# Shaping an antibody Fv against TnpW

The target is the transposon-encoded protein TnpW from Ruminococcus: MSLFRKDKPRKPPADCEGLEVRIESSTCTGEKTIGFFDPNTRKLKYTELVRAQDDIDAFCEKYGVTIKK

The starting binder is an antibody Fv: VH: EVQLVESGGDLVKPGGSLKLSCAASRFTISRFPTSWVRQTPDKRLEWVATILYNPNNLYYPDSVKGRFTISRDNAKNTLYLQMSSLRSEDTAMYYCARAFLDYLKYWGQGTSVTVSS VL: DVVMTQTPLSLPVSLGDQASISCRSSQSLLDDDGNNLLHWYLQKPGQSPKVLMYKASNRASGVSDRFSGSGSGTDFTLKISRVEAEDLGVYFCSQSMEDSVTFGAGTKLELK

HC and LC mark the binder's heavy and light chains, each numbered sequentially. The site has two parts: the target's N-terminal loop, with hydrophobic Leu3 and Phe4, and a helical face carrying acidic Asp54, Asp57 and Glu61. All structures and effects on binding here are computed estimates, not measured results.

## 1. HC F100L

HC Phe100, in CDR-H3, rests against target Asp57 and Cys60. Does replacing it with leucine affect binding?

Prediction: It seems to, and binding improves. Leu100 keeps only the Asp57 contact, while HC Leu101 settles against target Glu61. HC Phe27 and Arg31 lose their contacts with target Asp54, and HC Asn57 its hydrogen bond to target Asp7. The smaller side chain may seat CDR-H3 better, though the contacts alone do not explain the gain. This candidate becomes the current lead.

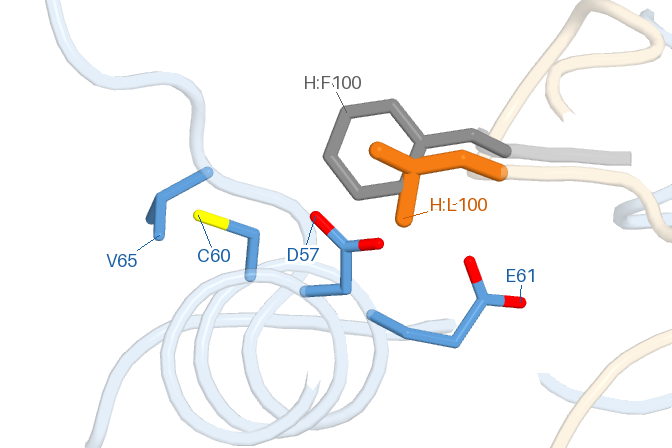
HC F100L, with the old side chain gray, the new one orange, and target Asp57, Cys60, Glu61 and Val65 blue. Each close-up shows one of several predicted models, with close polar atoms joined by dashes; the text follows the consensus of the predictions, so the two can differ.

## 2. HC Y53R

HC Tyr53, in CDR-H2, touches target Lys8 and hydrogen-bonds to Arg10 and Glu61, while its backbone bonds to Asp7. With arginine here, is binding up, down or flat?

Prediction: Up. Arg53 keeps the backbone bond and lies against Glu61, though near the like-charged Arg10. HC Phe27 regains target Asp54, and HC Asn54 leans on target Asp7. Positive charge near the acidic helix may outweigh the lost tyrosine contacts. The replacement is carried forward.

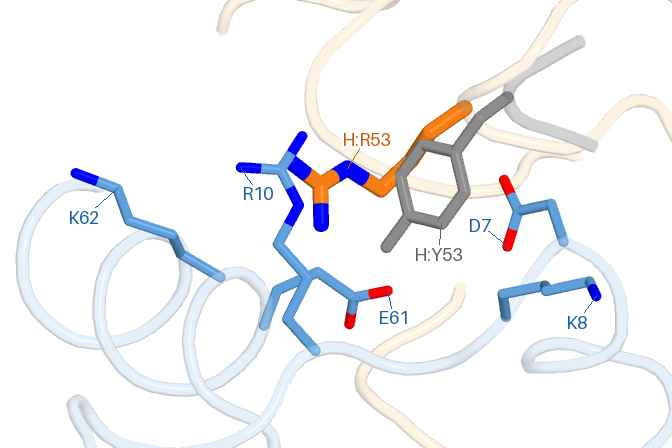
HC Y53R among target Asp7, Lys8, Arg10, Glu61 and Lys62.

## 3. HC R53K

HC Arg53 sits by target Asp7, Arg10 and Glu61. Is a lysine candidate worse at binding than the current lead?

Prediction: No, it is equivalent. Lys53 keeps the backbone bond and forms a salt bridge with Glu61, but HC Asn54 and Asn57 fit less closely against target Asp7. Either long, positive side chain appears to serve. Arginine stays.

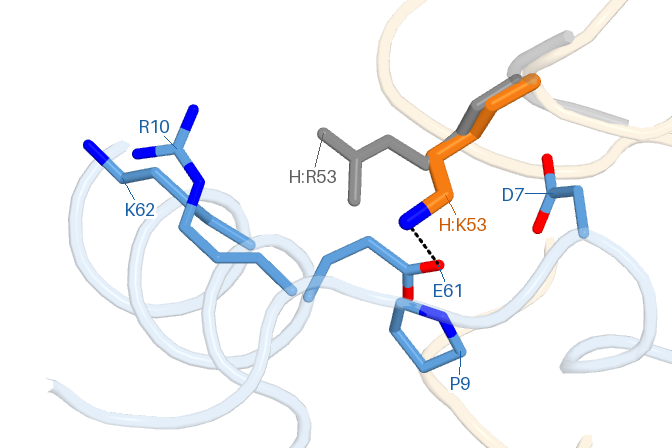
HC R53K near target Asp7, Arg10 and Glu61.

## 4. HC F27S

HC Phe27, in CDR-H1, lays its ring against target Asp54. Is binding preserved, improved or reduced with serine?

Prediction: Improved. Ser27 hydrogen-bonds to Asp54, as does the backbone of HC Thr28. HC Arg31 gains a salt bridge with target Asp55 and contact with Ala58, while HC Asn54 and Asn57 loosen against target Asp7. A small hydroxyl probably suits a carboxylate better than a bulky ring does, letting the loop approach the helix. Serine joins the current lead.

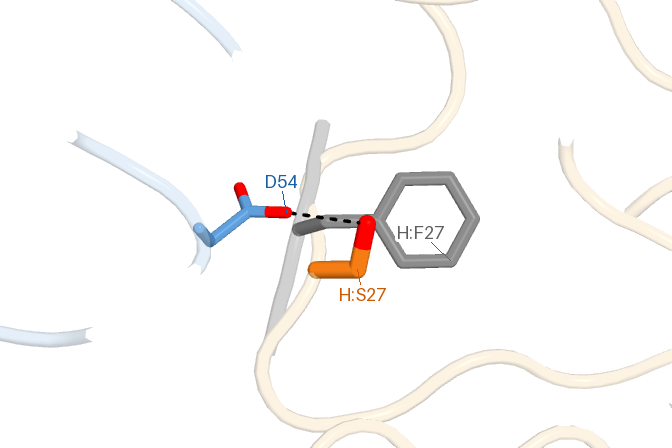
HC F27S beside target Asp54.

## 5. HC N57D

HC Asn57, in CDR-H2, hydrogen-bonds to target Asp7. Does switching to aspartate affect binding?

Prediction: It doesn't appear to. The hydrogen bond gives way to neighboring negative charges, normally an unfavorable exchange, so this contact probably contributes little. Asparagine is retained.

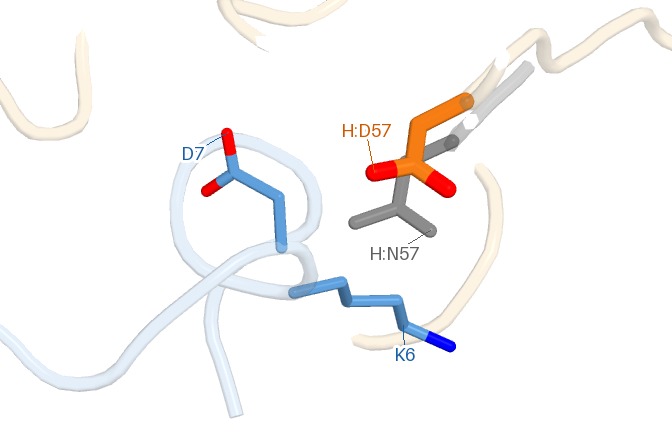
HC N57D with target Lys6 and Asp7.

## 6. HC S35T

HC Ser35, in CDR-H1, only grazes target Phe4. Does threonine send binding up or down, or leave it flat?

Prediction: Flat. Thr35 is just as marginal a neighbor, so its extra methyl group apparently adds no useful packing. The current lead stands.

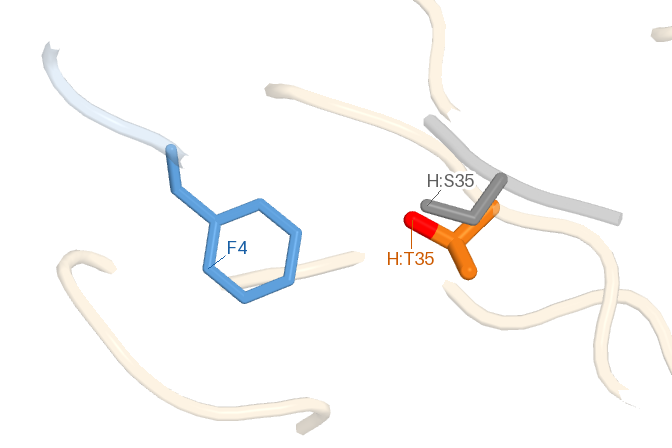
HC S35T near target Phe4.

## 7. HC T28R

HC Thr28, in CDR-H1, hydrogen-bonds to target Asp54 through its backbone. Does an arginine candidate bind less well than the current lead?

Prediction: No, about equally well. Arg28 makes the same bond and adds no salt bridge. A positive charge presumably helps little unless it is positioned to meet an acid. Threonine stays.

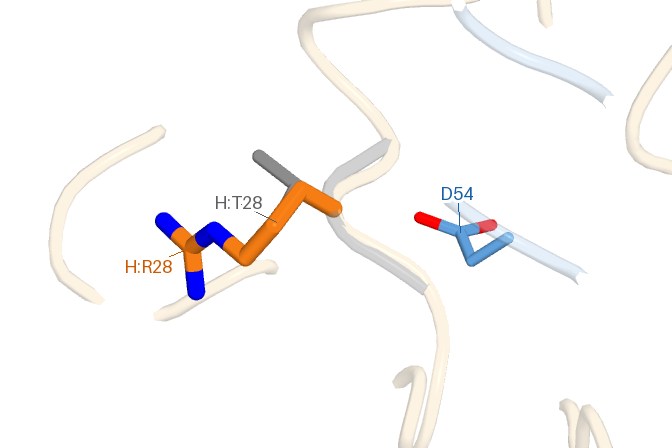
HC T28R beside target Asp54.

## 8. HC Y59N

HC Tyr59, in CDR-H2, lies against target Leu3 and Lys6. Does asparagine preserve, improve or reduce binding?

Prediction: Binding is preserved. Asn59 still reaches Leu3 but not Lys6, suggesting that the ring's contact with the lysine is dispensable. The replacement is not adopted.

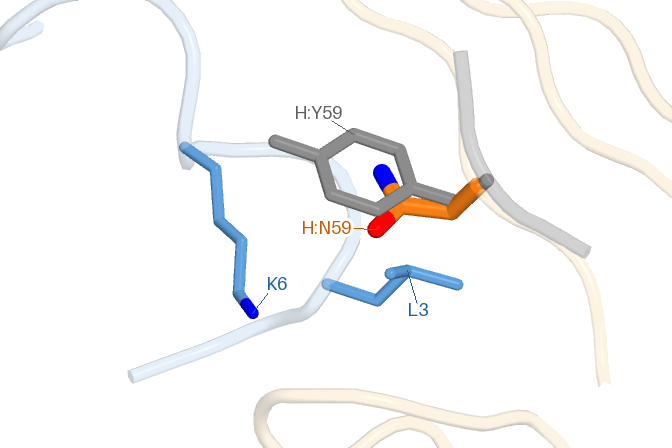
HC Y59N with target Leu3 and Lys6.

## 9. HC R98S

HC Arg98, at the base of CDR-H3, forms salt bridges with target Asp54 and Asp57. Does a serine here affect binding?

Prediction: It seems to, and binding weakens greatly. This candidate cannot be placed reliably on the target, so its contacts are unknown. Short, neutral serine probably removes a central electrostatic anchor on the helix. The current lead keeps arginine.

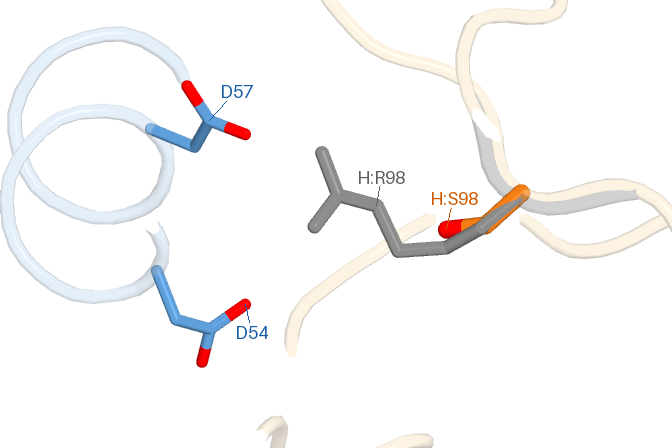
HC R98S, overlaid on the earlier design's pose, with target Asp54 and Asp57.

## 10. LC L37M

LC Leu37, in CDR-L1, touches target Ser2. Is binding up, down or flat with methionine?

Prediction: Flat. Met37 makes the same contact, while HC Lys105 loses some packing against target Asp57. Either nonpolar side chain seems adequate beside Ser2, and leucine remains.

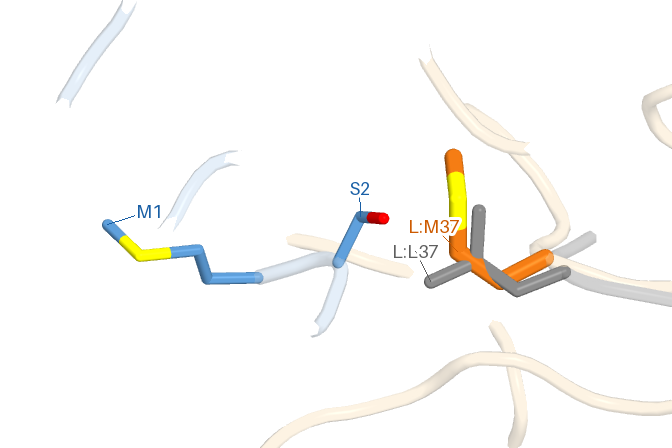
LC L37M near target Met1 and Ser2.

## 11. HC F32L

HC Phe32, in CDR-H1, spans target Asp54, Asp57, Ala58 and Glu61. Is a leucine candidate worse at binding than the current lead?

Prediction: Yes, far worse. Leu32 reaches only Ala58. HC Thr28 and Arg31 lose their bonds to target Asp54, and Arg31 also leaves Ala58. New contacts, from HC Val2, Arg31 and Asp102 to target Asp54, Leu49 and Arg5 respectively, do not compensate. The broad ring likely holds CDR-H1 in register along the helix, and it is kept.

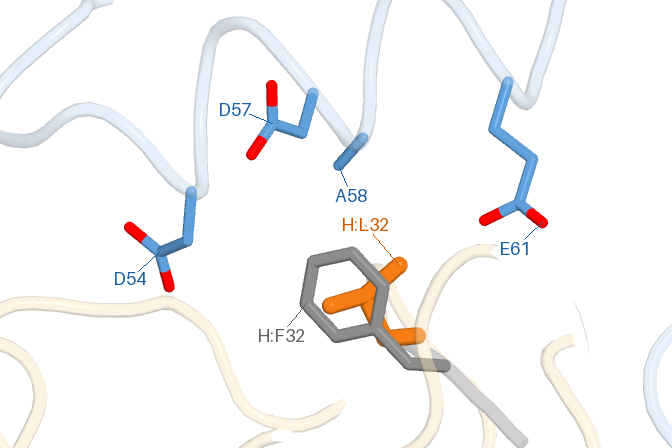
HC F32L facing target Asp54, Asp57, Ala58 and Glu61.

## 12. LC S96T

LC Ser96, in CDR-L3, bonds backbone to backbone with target Leu3 and touches Phe4. Is binding preserved, improved or reduced with threonine?

Prediction: Preserved. Thr96 repeats these interactions, although LC Val101 loses contact with target Phe4. The main-chain bond is probably indifferent to so modest a change. Serine stays.

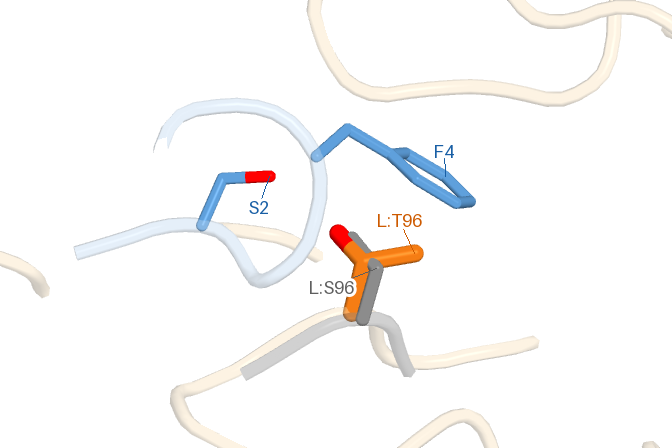
LC S96T with target Ser2 and Phe4.

## 13. HC Y103H

HC Tyr103, in CDR-H3, makes only glancing contact with target Phe4. Does histidine alter binding?

Prediction: Apparently not. His103 also scarcely reaches Phe4, so neither ring seems to contribute much there. The current lead is unchanged.

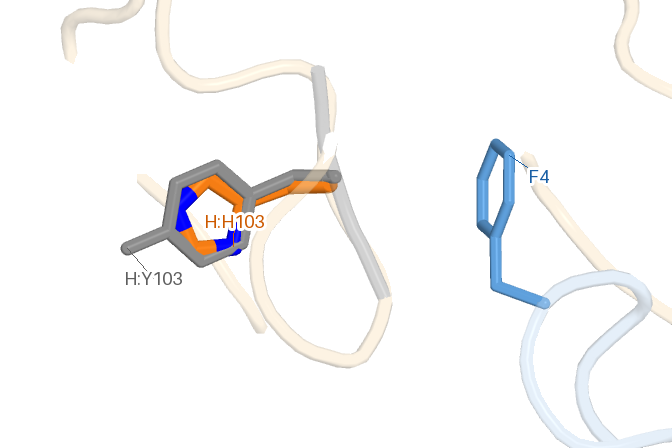
HC Y103H near target Phe4.

## 14. LC E98N

LC Glu98, in CDR-L3, uses its backbone to hydrogen-bond with target Met1 and Lys6. With asparagine, does binding rise, fall or stay flat?

Prediction: It stays flat. Asn98 keeps these bonds, suggesting that the main chain matters more here than the negative charge. Glutamate remains.

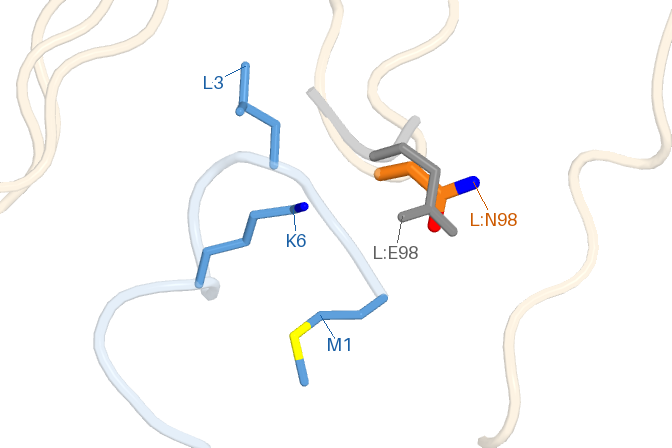
LC E98N with target Met1, Leu3 and Lys6.

## 15. HC L52I

HC Leu52, in CDR-H2, nestles against target Phe4, Lys6 and Asp7. Is an isoleucine candidate a weaker binder than the current lead?

Prediction: No, it is comparable. Ile52 touches the same residues, though HC Asn57 loses its hydrogen bond to target Asp7. Similar hydrophobic bulk seems sufficient, however it branches. Leucine is retained.

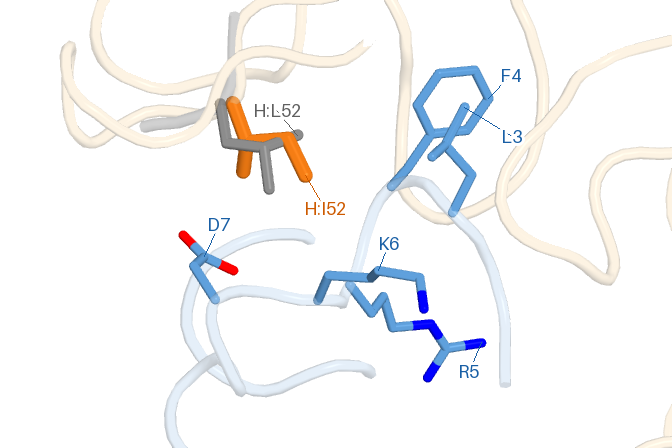
HC L52I alongside target Leu3 through Asp7.

## 16. HC Y59S

HC Tyr59 contacts target Leu3 and Lys6 in the current lead. Is binding preserved, improved or reduced with serine?

Prediction: Preserved. Ser59 loses Lys6 and merely brushes Leu3. Together with the asparagine candidate, this suggests that the position needs no large side chain. Tyrosine stays.

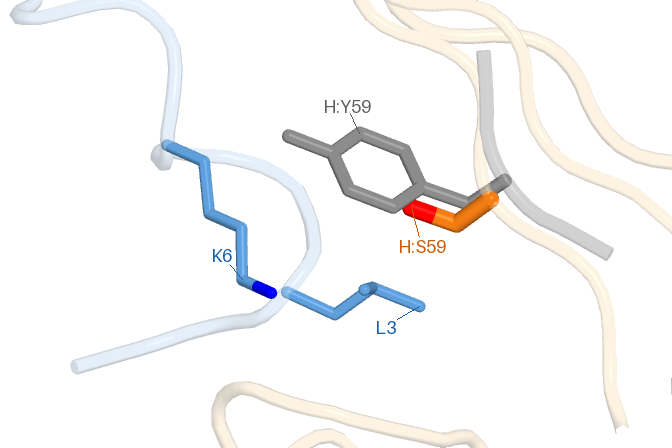
HC Y59S with target Leu3 and Lys6.

## What TnpW wants from a binder

The best design carries HC F27S+Y53R+F100L and is predicted to bind far better than the start, with a confidently modelled interface.

Its sequence is: VH: EVQLVESGGDLVKPGGSLKLSCAASRSTISRFPTSWVRQTPDKRLEWVATILRNPNNLYYPDSVKGRFTISRDNAKNTLYLQMSSLRSEDTAMYYCARALLDYLKYWGQGTSVTVSS VL: DVVMTQTPLSLPVSLGDQASISCRSSQSLLDDDGNNLLHWYLQKPGQSPKVLMYKASNRASGVSDRFSGSGSGTDFTLKISRVEAEDLGVYFCSQSMEDSVTFGAGTKLELK

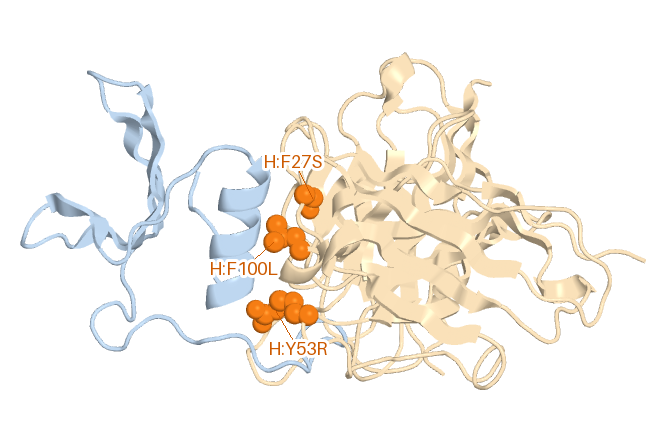
The whole final complex, with the target pale blue, the binder pale orange, and side chains that differ from the start as orange spheres.

On the target's acidic helix, the predictions favor arginine at HC 98, pairing with target Asp54 and Asp57, and a broad aromatic ring at HC 32. Around these anchors they prefer a small hydrogen-bond donor at HC 27, arginine or lysine at HC 53, and leucine over phenylalanine at HC 100. HC Arg31 and Lys105 supply further modelled salt bridges, though neither is varied here.

The target's N-terminal loop is held in the model by nonpolar packing and backbone bonds. HC Pro33, Leu52, Ala99 and Leu104 gather around target Phe4, HC Trp47 meets target Leu3, and LC 96 and 98 pair with the target's main chain. Conservative replacements at HC 52, LC 37 and LC 96, or smaller side chains at HC 59, leave predicted binding about the same.

The predictions argue most strongly against giving up the long, positive side chain at HC 98 or the ring at HC 32. They also favor judging each replacement by its surroundings: exchanging phenylalanine for leucine improves predicted binding at HC 100 and sharply weakens it at HC 32.